Side-chain swaps in a nanobody against a Salmonella phage tape measure protein

The target is a phage tail length tape measure family protein from Salmonella enterica.

Target sequence: HVLSLSYAGKTTGQLNAMAKSLAGNGVTQHDAAGVLAQVVGSGAFTGQAVAMVSRTAARMQENVGQSVDETIRQFKRLRDDPVNAAKELD

Starting nanobody (VHH), numbered sequentially along the chain: QVQLQESGGGLVQAGGSLRLSCAASGTIFNIYSTGWYRQAPGKERELVASIFVDGSTKYADSVKGRFTISRDNAKNTVYLQMNSLKPEDTAVYYCAVLYVTVTRGLSVSEYWGQGTQVTVSS

All structures and changes in binding here come from computed predictions of each variant's interface, not from measurements.

The first variant, Asn30Met + Asp54Ser, ranks far lower than the starting design. Binder Asn30 in CDR1 only grazes target Met52, while Asp54 in CDR2 hydrogen-bonds to target Thr46 and packs against it and Ala49. The variant has no reliably predicted pose, so neither swap can be singled out. The start remains the working design, the one on which new swaps are made.

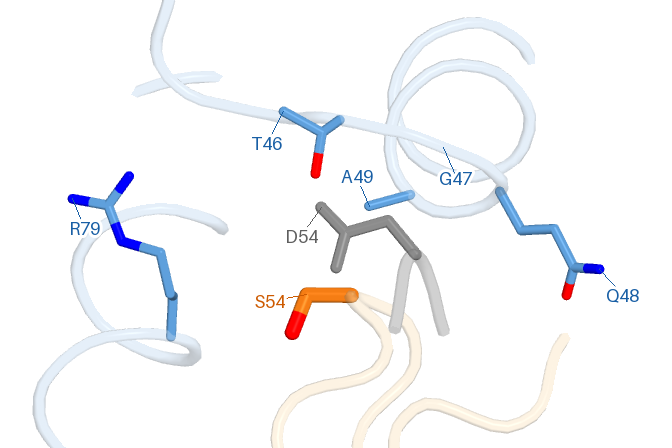
Asp54Ser near target Thr46 and Ala49, with the old side chain gray, the new one orange and target residues blue. Only one of the repeated predictions is pictured each time, with dashes for its possible hydrogen bonds; the description keeps to bonds found in a majority of the models.

Tyr32Gln + Asp54Tyr also ranks far lower. In CDR1, Tyr32 lies against target Met52, Phe75, Leu78 and Arg79 and hydrogen-bonds to the Phe75 backbone. Glutamine offers this largely nonpolar patch no ring, and tyrosine adds much bulk at 54. Either might explain why the complex becomes uncertain.

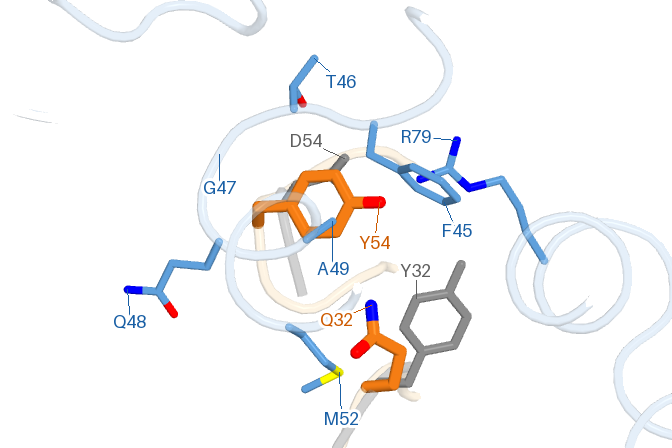
Tyr32Gln + Asp54Tyr laid onto the earlier pose, near target Thr46, Ala49, Met52 and Arg79.

With Phe52Asp + Asp54Ser, the ranking is again much lower. Phe52 in CDR2 rests on target Arg79. An aspartate could in principle pair with that arginine, but no dependable pose emerges to support such a pairing.

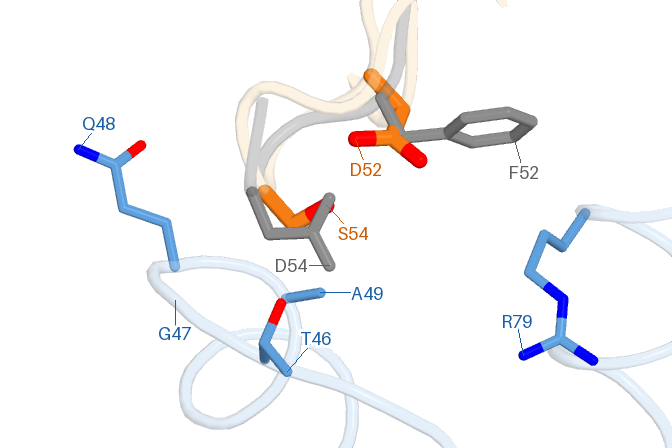
Phe52Asp + Asp54Ser beside target Thr46, Ala49 and Arg79.

Tyr32Asn + Asp54Asn ranks far below the working design. Asparagine keeps roughly the shape of Asp54 without its charge, but is much shorter than Tyr32. Lost ring packing is a plausible cause, though the nanobody cannot be placed well enough to tell.

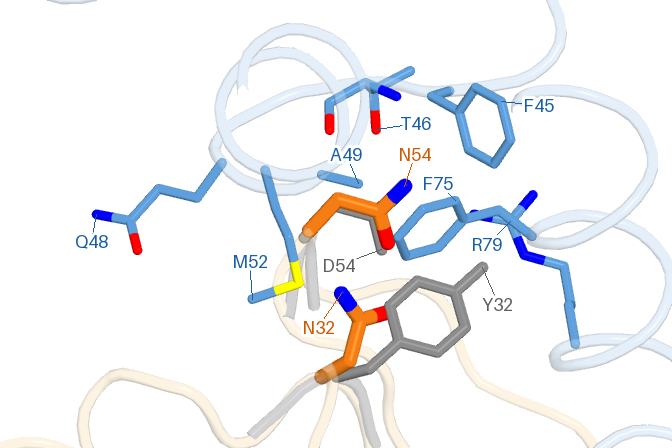
Tyr32Asn + Asp54Asn overlaid on the earlier pose, with target Thr46, Met52, Phe75 and Arg79.

Phe52His + Val108Ala ranks higher. Histidine keeps a flat ring against target Arg79. In CDR3, Ala108 still touches target Leu78 and Ala86 but no longer reaches Leu89, and binder Asp54 loses its hydrogen bond to Thr46 and its packing on Ala49. These losses do not explain the gain, which could come from either swap. Both enter the working design.

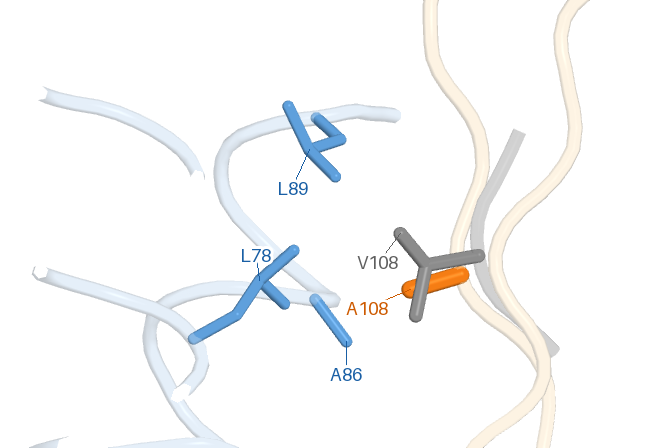
Val108Ala against target Leu78, Ala86 and Leu89.

Tyr32His + Leu106Val comes out far lower. Leu106 in CDR3 packs against target Met60, Gln74, Phe75 and Leu89. Valine has less reach, and histidine at 32 is smaller and more polar than tyrosine. Both sites may lose nonpolar packing, but the pose is too uncertain to show it.

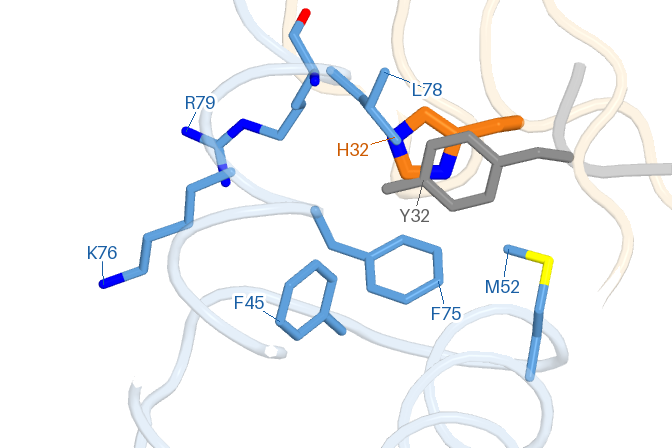
Tyr32His among target Met52, Phe75, Leu78 and Arg79.

On its own, Leu106Arg ranks lower. Arginine trades the leucine's packing for a salt bridge to target Asp90, and the nanobody shifts. Binder Tyr37 now meets target Val83, and Ser107 meets Gln74 and Phe75. However, binder Lys58 loses its hydrogen bond to the Arg79 backbone, and Ala108 leaves Leu78 and Ala86. The new charge pair apparently does not repay what is lost.

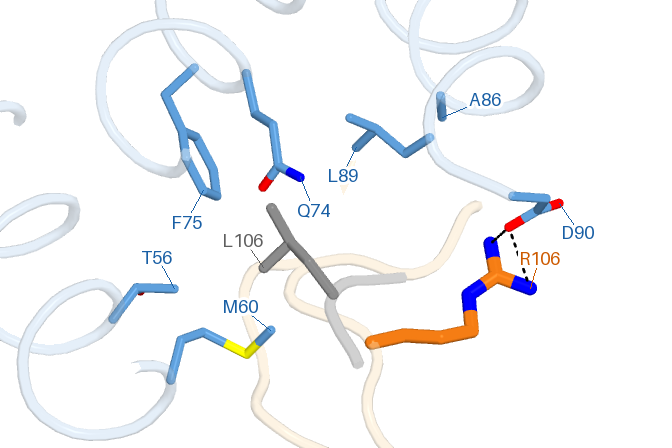
Leu106Arg with target Met60, Gln74, Leu89 and Asp90.

The single swap Tyr32Phe ranks far lower. Phenylalanine packs against the same target residues as tyrosine, but it lacks the hydroxyl, and the hydrogen bond to the target's Phe75 backbone disappears. Since the other contacts hold, that bond probably matters greatly, perhaps by fixing the ring in place within its nonpolar surroundings.

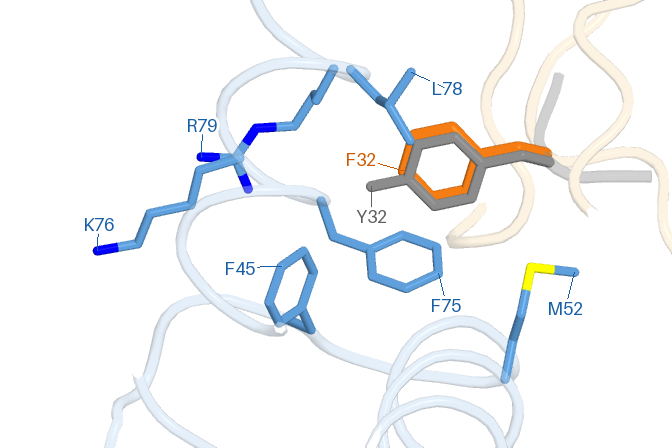
Tyr32Phe beside target Met52, Phe75, Leu78 and Arg79.

Tyr32Met likewise lands far lower, with no trustworthy pose. Methionine is hydrophobic, but it is flexible and has neither ring nor hydroxyl. Nonpolar character alone seems insufficient for the site around target Phe75.

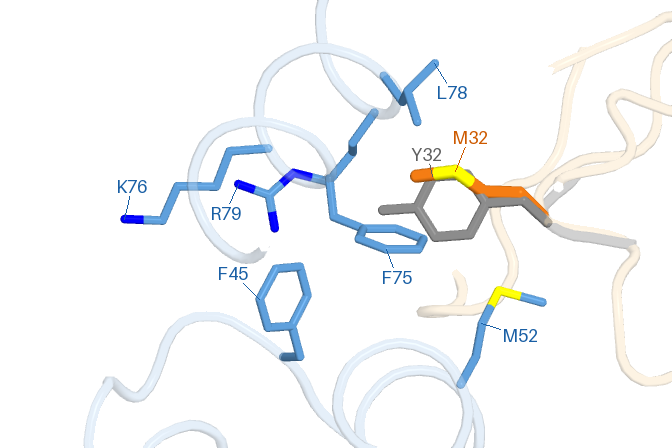
Tyr32Met near target Met52, Phe75, Leu78 and Arg79.

Ile31Val + Ala108Trp ranks much lower. Either residue at CDR1 position 31 merely brushes target Met52. Trp108 keeps target Leu78, leaves Ala86 and reaches Phe75 and Leu89. New contacts form along target Asp81 to Val83, while binder Leu106 loses Leu89 and Lys58 loses its bond to Arg79. The bulky indole may be levering the interface out of position, although this pair does not isolate it.

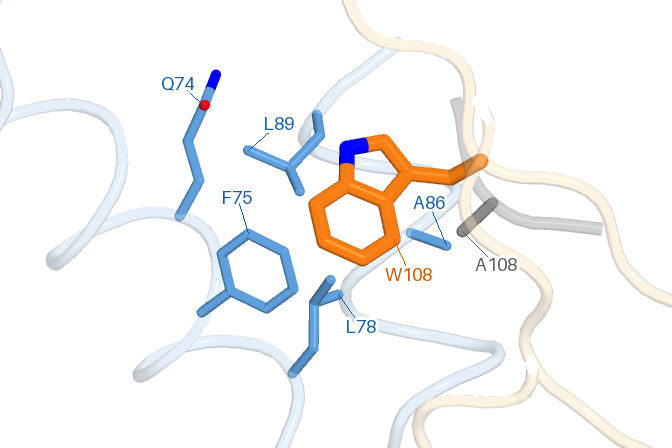
Ala108Trp with target Phe75, Leu78, Ala86 and Leu89.

Asp54Leu alone sends the ranking far lower and leaves the pose unresolved. In the working design, Asp54 only skims target Thr46 and Ala49, so its contacts do not account for so large a drop. This edge of the interface may prefer a small polar or acidic group.

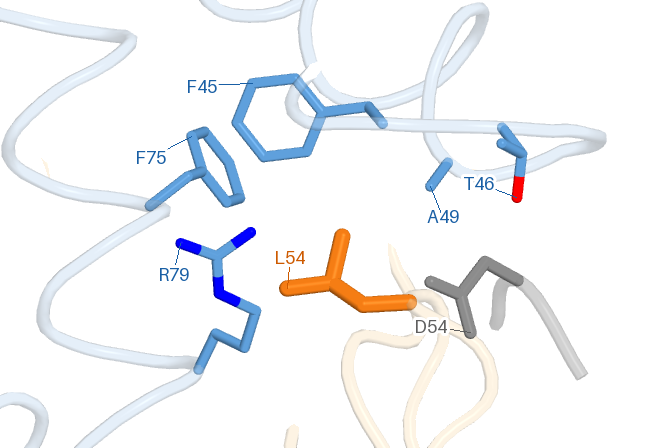
Asp54Leu near target Phe45, Thr46 and Ala49.

Val53Ile + Tyr99Thr ranks higher. In CDR2, isoleucine keeps the valine's contacts with target Gln48 and Ala49 and, being one carbon larger, also reaches Met52. CDR3 position 99 has no stable target contact before or after, while binder Arg104 gains a backbone hydrogen bond to target Asn63. Fuller nonpolar packing is a reasonable explanation, but Thr99 could also act through loop shape. Both swaps are carried forward.

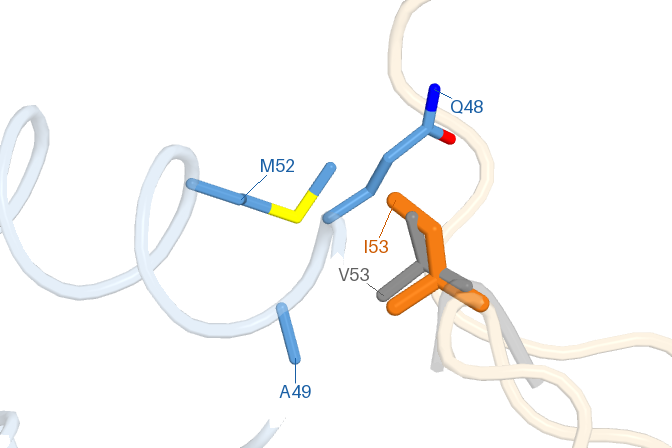
Val53Ile against target Gln48, Ala49 and Met52.

Ala108Leu ranks far lower than this new working design. Leucine keeps target Leu78 and Ala86 and adds Leu89. As with tryptophan, binder Leu106 loses Leu89, Lys58 loses its bond to Arg79, and contacts appear along target Asp81 to Val83. Here a single swap produces the pattern, suggesting that a large residue at 108 crowds its neighbor and disturbs the fit.

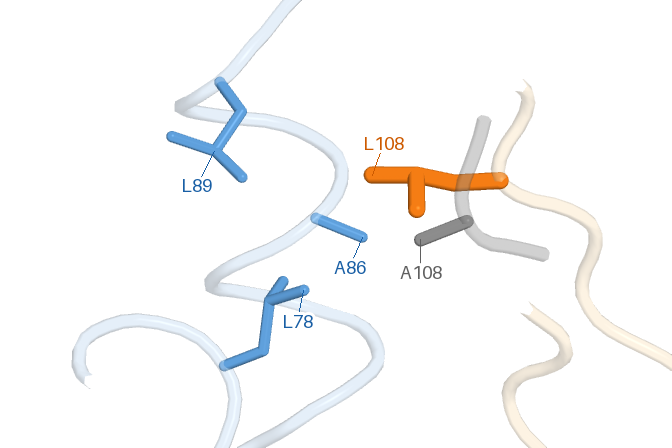
Ala108Leu beside target Leu78, Ala86 and Leu89.

For Tyr32Trp, the ranking is far lower. Tryptophan retains the tyrosine's packing partners and adds the target's Phe45, Ala49 and Val53. Its hydrogen bond, however, goes to the backbone of target Leu78 instead of Phe75, and binder Ala108 loses Leu78. Broader contact seems a poor substitute for the geometry of tyrosine.

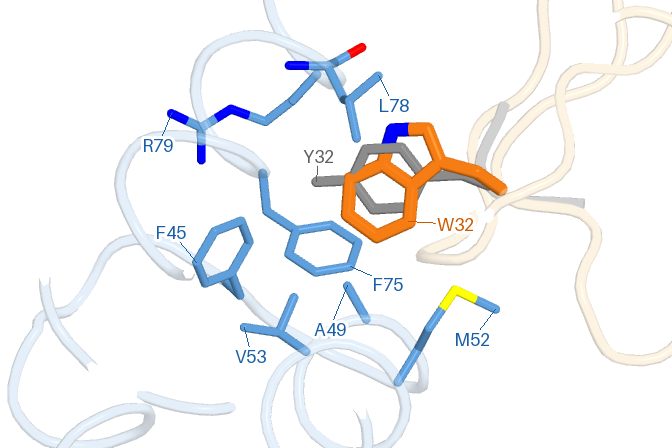
Tyr32Trp among target Phe45, Met52, Phe75 and Leu78.

Glu110Leu ranks higher and joins the working design. Near the end of CDR3, glutamate hardly reaches target Val83, whereas leucine packs against it, and framework Tyr37 now does too. The gain belongs to this swap alone, probably because valine offers a charged group nothing to pair with but makes a good partner for another hydrocarbon side chain.

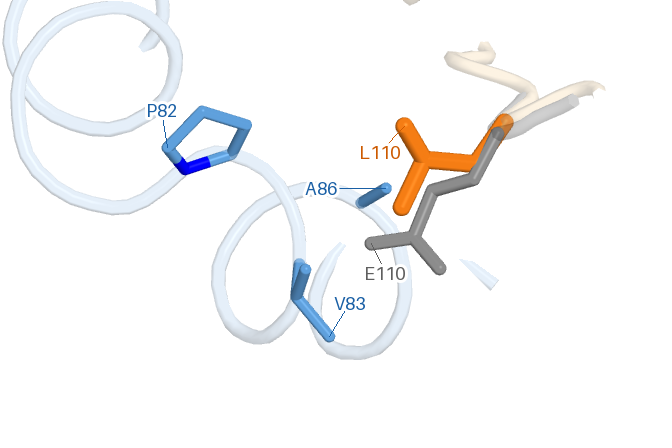
Glu110Leu with target Pro82, Val83 and Ala86.

His52Phe + Arg104Gly ranks about level with the working design, which stays as it is. Either ring at 52 rests on target Arg79. With glycine in CDR3, the backbone bonds from binder positions 103 and 104 to target Asn63 vanish, and Leu98 leaves target Pro82. In exchange, binder Val102 gains a backbone bond to Arg59 and packing on Met60, and Asp54 packs on Ala49. These changes may roughly cancel.

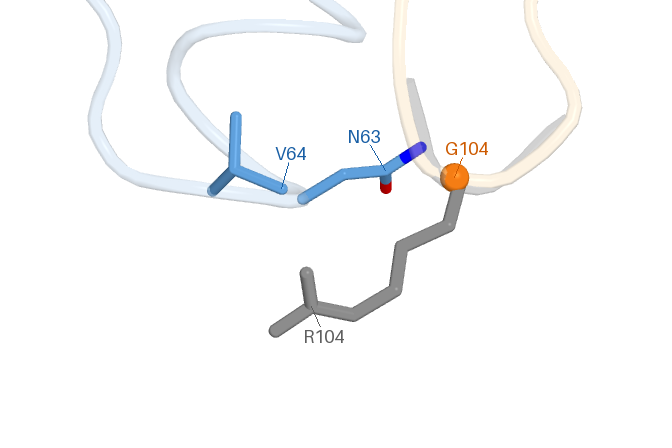
Arg104Gly near target Asn63 and Val64.

Arg104Lys + Leu106Arg ranks lower. Arg106 again pairs with target Asp90 at the cost of packing on Met60, Gln74 and Leu89, and Lys104 finds no lasting partner. Binder Val100 and Val102 gain some packing, but the bonds to target Asn63 go, as do the contacts of Leu98 with Pro82 and Ala108 with Ala86. The result fits a preference for leucine at 106.

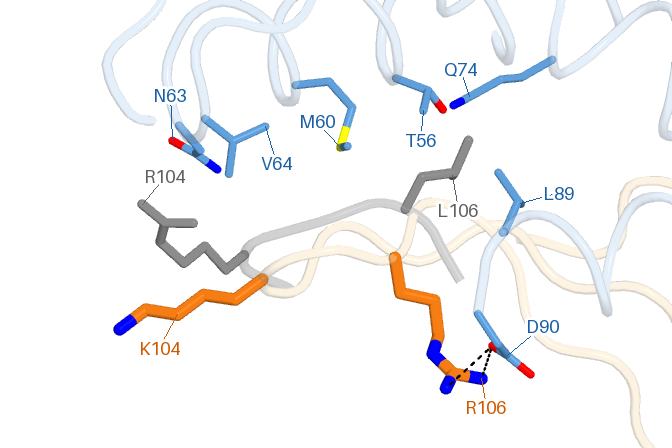
Arg104Lys + Leu106Arg with target Met60, Asn63, Leu89 and Asp90.

Tyr32Val + Leu110Ile falls far lower in rank. Val32 retains only target Met52 and makes no bond to Phe75, while Ile110 keeps Val83 and adds Ala86. Binder Ala108 loses Leu78, and Asp54 loses the bond to Thr46 that the working design had regained. Given the single swaps at 32, removing tyrosine is the likelier cause.

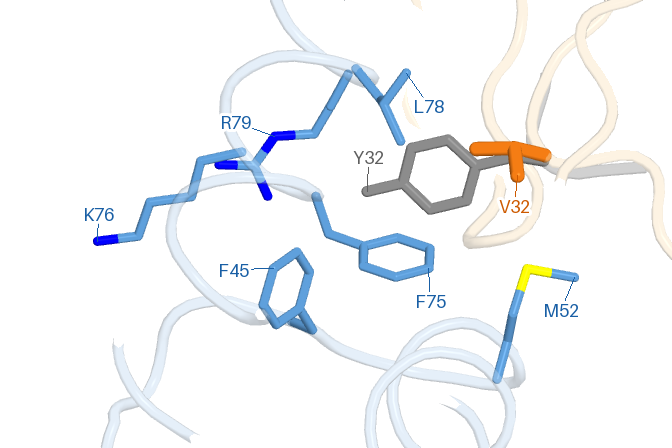
Tyr32Val near target Met52, Phe75, Leu78 and Arg79.

The best design overall carries Phe52His + Val53Ile + Tyr99Thr + Val108Ala + Glu110Leu. It ranks far higher than the start, and its interface is predicted with confidence.

Final sequence: QVQLQESGGGLVQAGGSLRLSCAASGTIFNIYSTGWYRQAPGKERELVASIHIDGSTKYADSVKGRFTISRDNAKNTVYLQMNSLKPEDTAVYYCAVLTVTVTRGLSASLYWGQGTQVTVSS

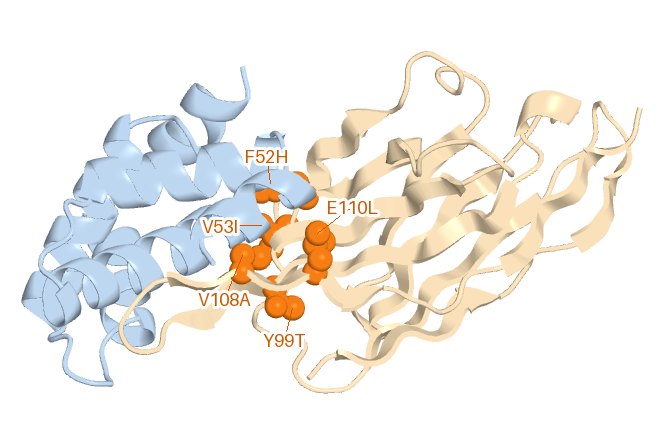
The whole final complex, with the target pale blue, the binder pale orange and side chains that differ from the start as orange spheres.

For this target, the predictions most clearly favor tyrosine at binder position 32, with its ring against target Met52, Phe75, Leu78 and Arg79 and a hydrogen bond to the Phe75 backbone. They also favor aliphatic side chains matched to the available space: leucine at 106 against target Met60 and Leu89, leucine at 110 against Val83, and a small residue such as alanine at 108 against Leu78 and Ala86. Isoleucine at 53 and a ring at 52 suit the modelled interface, although the evidence for them comes from paired swaps.

Binder Leu98, Val100 and Val102 supply further packing. Polar support comes from Asp54 at target Thr46, Lys58 at the Arg79 backbone, and the CDR3 backbone at Asn63, though those last bonds appear replaceable. The predictions disfavor replacing Tyr32, even with another aromatic residue, and putting leucine at 54, a bulky residue at 108 or arginine at 106. Added contacts tend to accompany better predicted binding only when the existing fit survives.